# Designing a minibinder for Ptychodera flava fatty acid-binding protein 1

The target is fatty acid-binding protein 1, liver-like, from Ptychodera flava.

Target sequence: MSYEGKWKFEKSENLEKFLVAIGIAADKAKGADAVESVVENCKMGDTFCIKTTAGSKVKEQKFKMGEPFELELPMIGVKDTVVASVSANTLTIKSTTDLAVTETREVKGDTMVVTVSKPGVDVVAKRYLKRV

Starting minibinder: GEEEKEKAHIRRMIRIIKRNLKRLKKLKNLSKEEKEKVYFEMFRDILELAKKTKDEEENRLFQNVMWDIWIMYDEEEVEKDLNELLKYLERKLQ

Predicted complex (target, then binder):
Amino acid sequence: MSYEGKWKFEKSENLEKFLVAIGIAADKAKGADAVESVVENCKMGDTFCIKTTAGSKVKEQKFKMGEPFELELPMIGVKDTVVASVSANTLTIKSTTDLAVTETREVKGDTMVVTVSKPGVDVVAKRYLKRV
Amino acid sequence: GEEEKEKAHIRRMIRIIKRNLKRLKKLKNLSKEEKEKVYFEMFRDILELAKKTKDEEENRLFQNVMWDIWIMYDEEEVEKDLNELLKYLERKLQ
């Protein structure tokens, strides 16, 4: 799948504003882009893996399309149950709870554009990652 | 000269790290919300140091602490990684 490989975070648009708009304290929202991460997307049979690294640290999230799994951002108090799906070059991770946040990851050449949105919220956040 | 300016900067970083290690001792008696505020203030201190560093090993160590707070919220790892950072900075002064 085209989203597989290693992707380095480059920049974001409106991420702080989006987090504030959904109720995250402004000071906490400023931390969202601070960690210099590399994201590796991979597939092992029907199991998908998103591996995030920064410094000496590694976090893996494994999931199957259509099956609920948990996501956490403990510092900002976000805990959610989500479902992933794939269509063409787009991976979608959609909340199953009242949080109602949808994240899409779309590959456009050597750039991955991550879009984060919530119904009723005017602000849409974007993150841009480059293939490495 | 330039060496003395670098050492002064390292000493300032060490003071900030030690202050945050003292903050960790206070956490045991705090509510969840109060703990989160302390960890966020610590995160902000480390981020400001990380923005100024040109030393790759310093940056790696700063990233470890920020990861422990923002990504994992792992209290035990925060203390471990702050102490590792302190040890590295103290060696740079020698």

All structures and binding effects here are computed estimates, untested by experiment.

## Helices 2 and 3 against the target

Compared with the starting design, N59F with E77D produces much looser predicted binding. Binder Asn59, in helix 3, hydrogen-bonds to target Glu36, whereas phenylalanine can only lie against it. Asp77, in helix 4, keeps the salt bridge to target Lys57, so the missing hydrogen bond is the likelier problem. The starting sequence remains the working design.

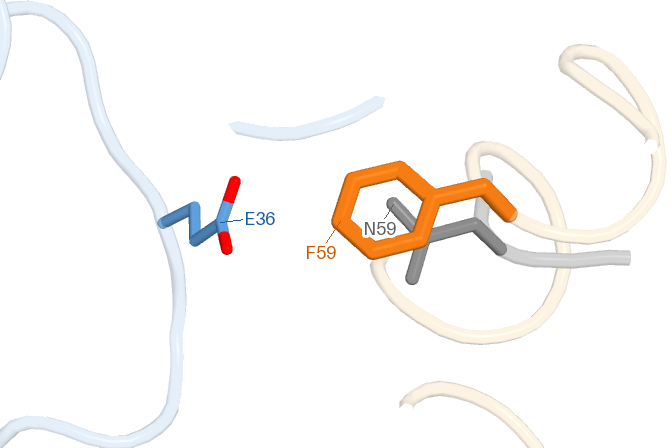
N59F beside target Glu36, with the old side chain gray, the new one orange and the target's residues blue. These views use one predicted model apiece and draw its polar contacts as dashes; the description keeps to bonds found in a majority of the models.

Applied to the working design, Q63K with W70H strongly disfavors binding in the model. The variant has no reliable pose, so only the old contacts can guide us. Binder Gln63 hydrogen-bonds to the backbone of target Glu36, while Trp70 fills a largely nonpolar patch formed by target Lys28, Gly31, Ala32, Val35, Met75 and Ile76. A smaller, more polar histidine probably fills it poorly.

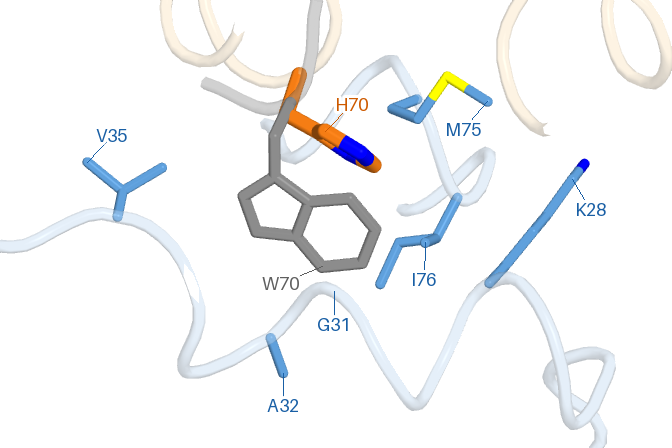
W70H, laid onto the earlier design's pose, among target Lys28, Gly31, Ala32, Val35, Met75 and Ile76.

Following N59I and Q63R, the binder is expected to hold the target far less tightly. Again no dependable pose emerges. Both original amides hydrogen-bond to target Glu36; isoleucine's side chain cannot, and arginine may be too long to reproduce glutamine's backbone contact.

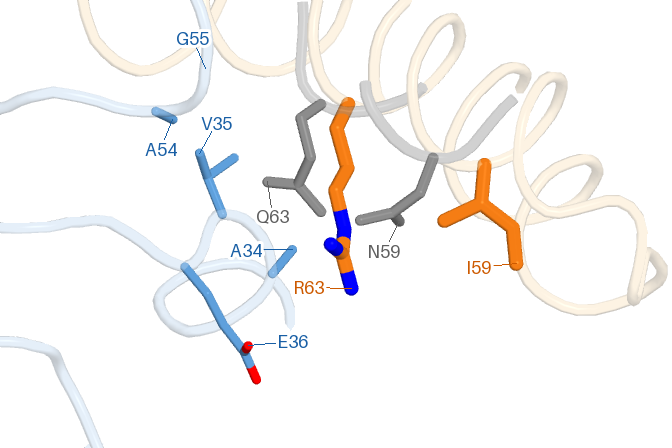
Q63R and N59I near target Ala34, Val35, Glu36, Ala54 and Gly55.

In the calculations, F40H with M66R appears to compromise binding severely. Binder Phe40, in helix 2, rests on target Asp27, Lys28 and Met75, while Met66 grazes target Ala34 and Val35. Placing polar or charged groups at these sites may be costly, though the variant's pose is too uncertain to show it.

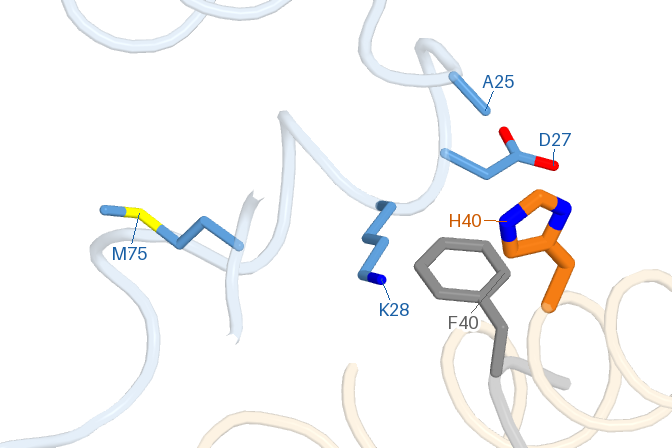
F40H near target Ala25, Asp27, Lys28 and Met75.

The variant carrying D68L and Y73F is predicted to reduce affinity. Leucine still touches target Lys57 but cannot form Asp68's salt bridge. In the binder loop after helix 3, Tyr73 lies against target Pro74 and Met75, whereas phenylalanine finds no stable contact. Either loss could matter, and a new salt bridge from binder Arg44 to target Asp27 does not make up the difference.

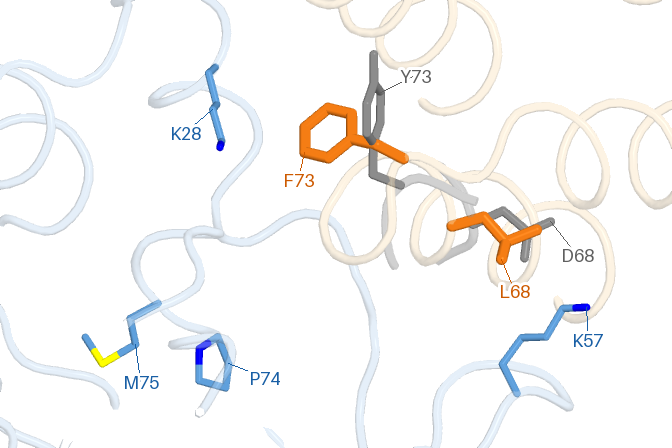
D68L and Y73F with target Lys28, Lys57, Pro74 and Met75.

Relative to the working design, E36K with F40Y produces looser modeled binding. Reversing the charge of the binder's own Glu36 removes its salt bridge to target Lys28, and the new lysine has no lasting partner. Tyr40 keeps target Asp27 and Lys28 but loses Met75. The charge reversal is a plausible cause, though it is not tested alone.

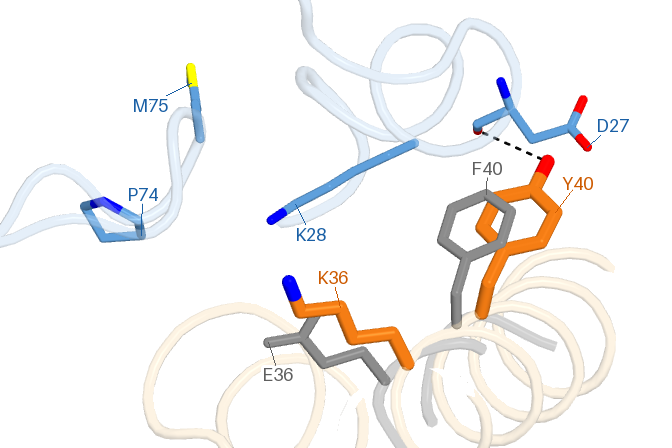
F40Y and E36K with target Asp27, Lys28, Pro74 and Met75.

## The polar patch at target Glu36, Gly55 and Ser56

Introducing R60Y with Q63E is computed to disfavor binding heavily. Tyrosine covers target Gly55 and Ser56 but drops Arg60's hydrogen bond to Ser56. Glu63 gains a hydrogen bond to the Gly55 backbone, yet brings a negative charge close to target Glu36, which also loses its bond to binder Asn59. Repulsion probably adds to the cost of the broken bonds.

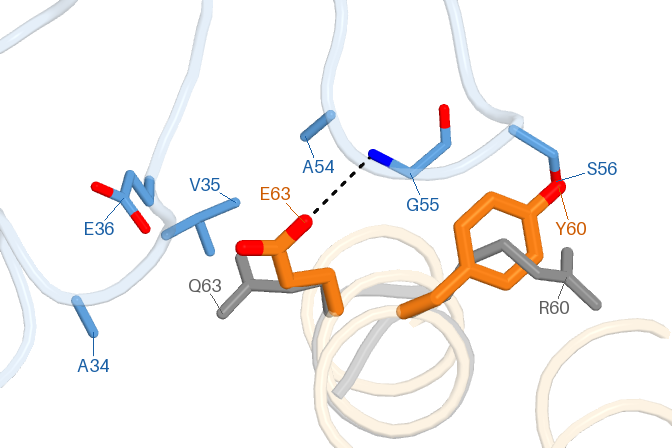
Q63E and R60Y among target Ala34, Val35, Glu36, Ala54, Gly55 and Ser56.

With Q63N and M66F, the binder is predicted to bind much less tightly. No trustworthy pose is available to explain this. Asparagine keeps the amide of Gln63 but is one carbon shorter and may not reach the target Glu36 backbone, while a rigid ring at binder position 66 may crowd target Ala34 and Val35.

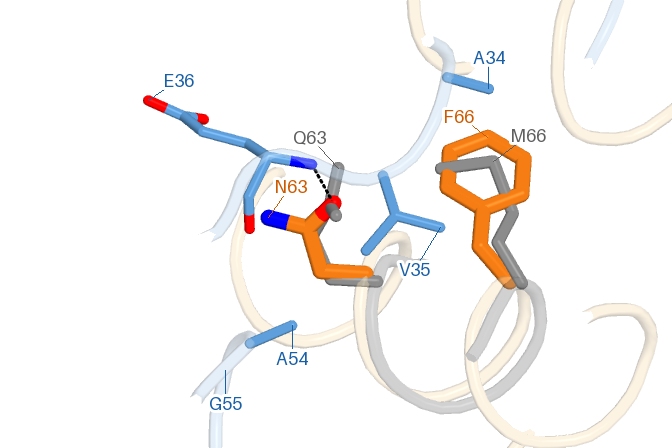
Q63N and M66F near target Ala34, Val35, Glu36, Ala54 and Gly55.

## Around the target's lysines

In the model, F40H with D81E appears to weaken binding sharply. Glu81, in helix 4, preserves the salt bridge to target Lys57. His40 touches target Asp27 and Lys28 but not Met75, and binder Glu36 loses its bridge to Lys28. Both variants containing His40 fare badly, which suggests that this site prefers a larger, less polar ring.

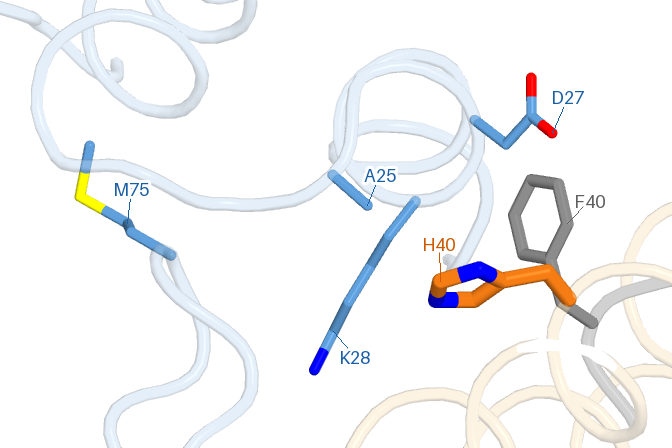
F40H beside target Ala25, Asp27, Lys28 and Met75.

Pairing F40Y with N59R is an affinity-reducing change by prediction. Arg59 turns the hydrogen bond with target Glu36 into a salt bridge, but Tyr40 retains only target Lys28, and binder Trp70 slips off target Ile76. An attractive charge pair apparently cannot guarantee a gain when packing elsewhere thins out.

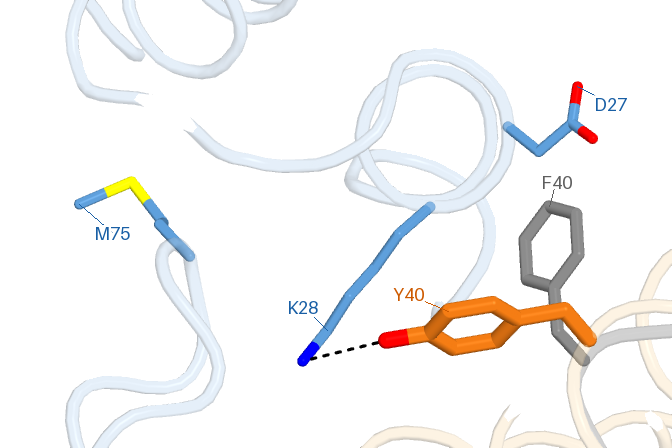
F40Y with target Asp27, Lys28 and Met75.

Set against the working design, L47A with I71Y produces tighter predicted binding. In helix 2, alanine only brushes target Ala34, where Leu47 made firm contact. In helix 3, Ile71 hardly reached the target, whereas the larger tyrosine lies against target Lys59. Binder Phe43 gains target Val35 and Met66 settles on Ala34, although the Glu36 bridge to target Lys28 disappears. Trimming one side chain and enlarging another may seat the helices better, but their contributions cannot be separated. This variant becomes the working design.

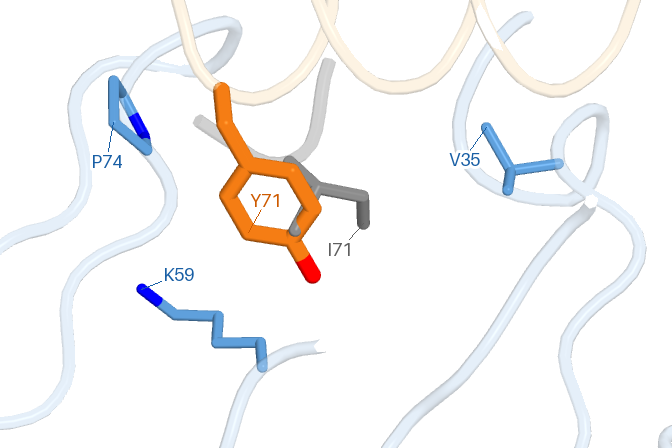
I71Y with target Val35, Lys59 and Pro74.

Added to this new working design, M66I with D68L is about binding-neutral in the model. Isoleucine keeps methionine's contacts with target Ala34 and Val35. Leu68 again trades a salt bridge for simple contact with target Lys57, so that bridge seems dispensable here, perhaps offset by new contacts from helix 2. Neither mutation is kept.

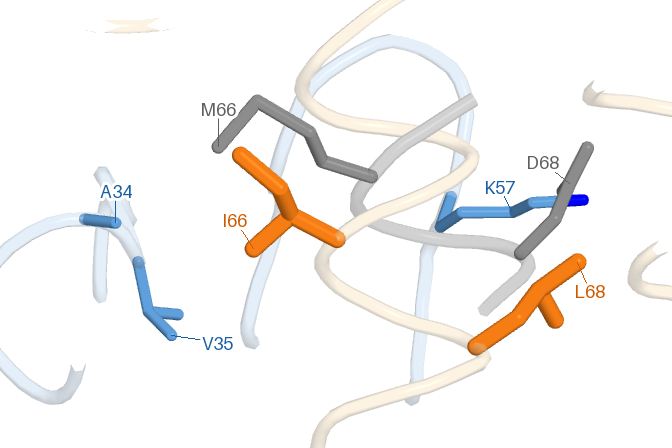
M66I and D68L with target Ala34, Val35 and Lys57.

After D68K and Y71F, the binder is expected to bind far less tightly. Lys68 puts a positive charge next to target Lys57. Phe71 leaves target Lys59 for the region from Glu72 to Val78, and binder Trp67 loses the target strand residues Thr53, Val58 and Lys59. Since a neutral residue at 68 can be tolerated, repulsion is a reasonable suspect, though the missing hydroxyl at 71 may contribute.

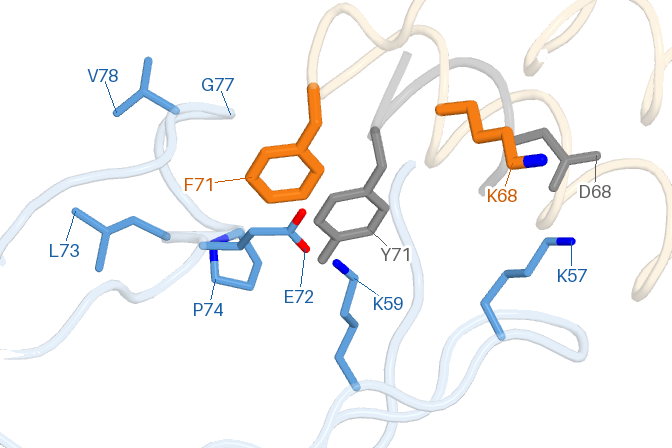
Y71F and D68K with target Lys57, Lys59, Glu72, Leu73, Pro74, Gly77 and Val78.

## The target's loops and the helix beside them

By computation, R60N with D68G appears to compromise binding. The shorter Asn60 still touches target Gly55 but loses the hydrogen bond to Ser56. Gly68 has no side chain to offer target Lys57 and may also destabilize helix 3. New hydrogen bonds from binder Trp70 to target Lys28 and Pro74 do not rescue the variant.

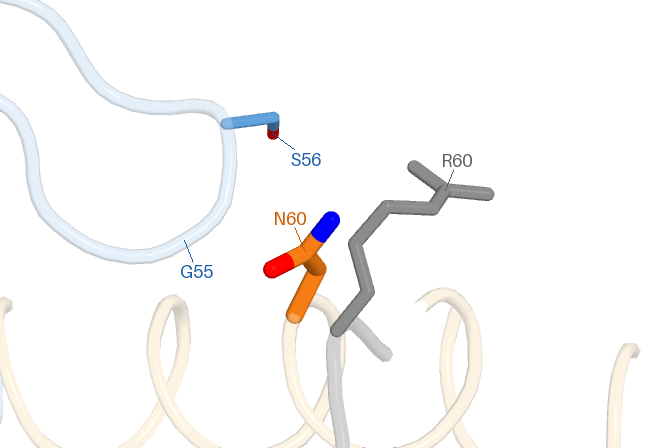
R60N beside target Gly55 and Ser56.

The variant combining F40Y and M66L is predicted to enhance affinity. Tyr40 keeps target Asp27 and Lys28 and exchanges Met75 for Ala25. Leu66 holds target Ala34 but lets go of Val35. Binder Trp70 gives up target Gly31 and Met75, gaining Lys28, Gly77 and a hydrogen bond to the Pro74 backbone. F40Y also appeared in two poorer variants, so its value may depend on the accompanying mutations, or Leu66 may supply the benefit. Both enter the working design.

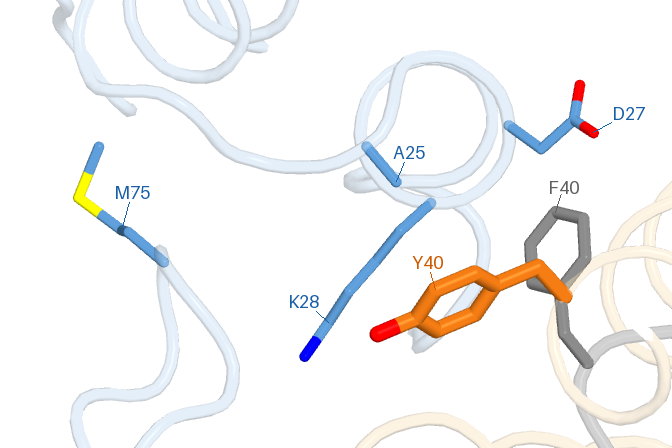
F40Y against target Ala25, Asp27, Lys28 and Met75.

Compared with that working design, K37D with W70Y produces looser computed binding. Binder Lys37 had no regular partner, and aspartate only skims target Lys28. Tyr70 touches target Val35 and Met75 and forms a backbone-to-backbone hydrogen bond with Met75, but forfeits tryptophan's contacts with Lys28, Ala32, Ile76 and Gly77 and its bond to Pro74. A single ring seems too small here.

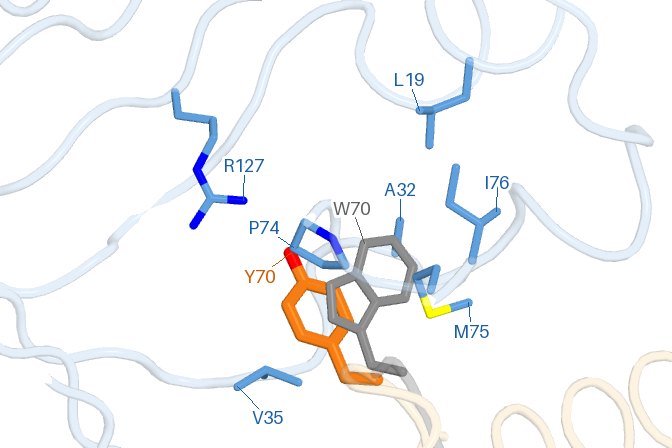
W70Y among target Leu19, Ala32, Val35, Pro74, Met75, Ile76 and Arg127.

Applied to the working design, R60L with D68E markedly disfavors predicted binding. Glu68 maintains the salt bridge to target Lys57, while Leu60 touches target Gly55 without bonding to Ser56. Binder Asn64 gains a hydrogen bond to Ser56, but Tyr40 loses target Ala25 and Trp70 loses Lys28. Every replacement of Arg60 drops its Ser56 bond and fares worse, suggesting that the arginine matters, although none is tested alone.

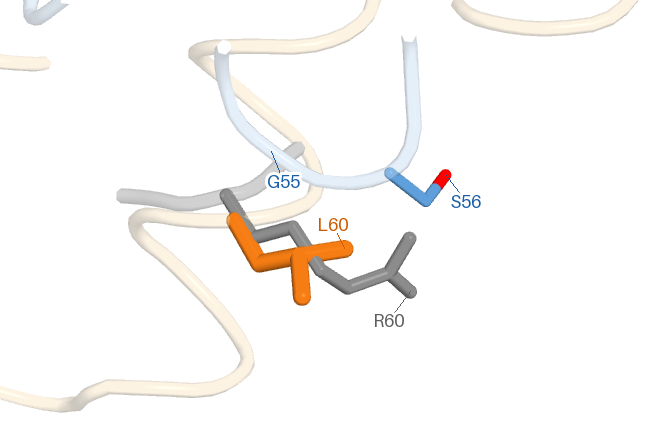
R60L beside target Gly55 and Ser56.

## The whole interface

The best design carries F40Y, L47A, M66L and I71Y, and is predicted to bind far better than the starting one, with a confidently modeled interface.

Final minibinder: GEEEKEKAHIRRMIRIIKRNLKRLKKLKNLSKEEKEKVYYEMFRDIAELAKKTKDEEENRLFQNVLWDIWYMYDEEEVEKDLNELLKYLERKLQ

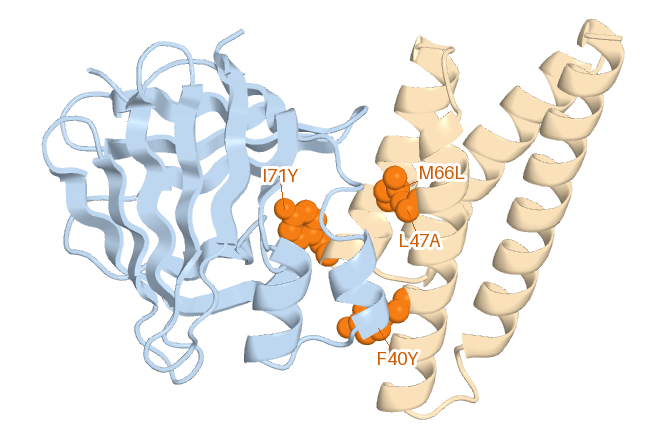
The final complex, with the target pale blue, the binder pale orange and the side chains that differ from the start as orange spheres.

The predictions favor a binder built around large aromatics on helix 3. Trp67, which is never mutated, spans the target strands at Thr52 to Ala54 and Lys57 to Lys59. Trp70 fills the space between the target helix at Lys28 and the loop around Pro74, where Tyr71 now also lies, against target Glu72, Pro74 and Gly77. On helix 2, Tyr40 covers target Ala25, Asp27 and Lys28, and Phe43 covers Gly31, Ala34 and Val35. Near target Ala34, the favored combination is a small residue at binder position 47 and a medium aliphatic one at 66.

The polar contacts appear to need side chains of the right length: binder Asn59 and Gln63 for target Glu36, and Arg60 and Asn64 for target Ser56. Target Lys57 pairs with binder Asp68 and Asp81, although leucine at 68 can be tolerated.

The models argue against like charges beside target Glu36 or Lys57, smaller rings at binder position 70, histidine at 40, and replacing Arg60 or Gln63. Because every variant changes a pair of residues, these single-position preferences remain inferences.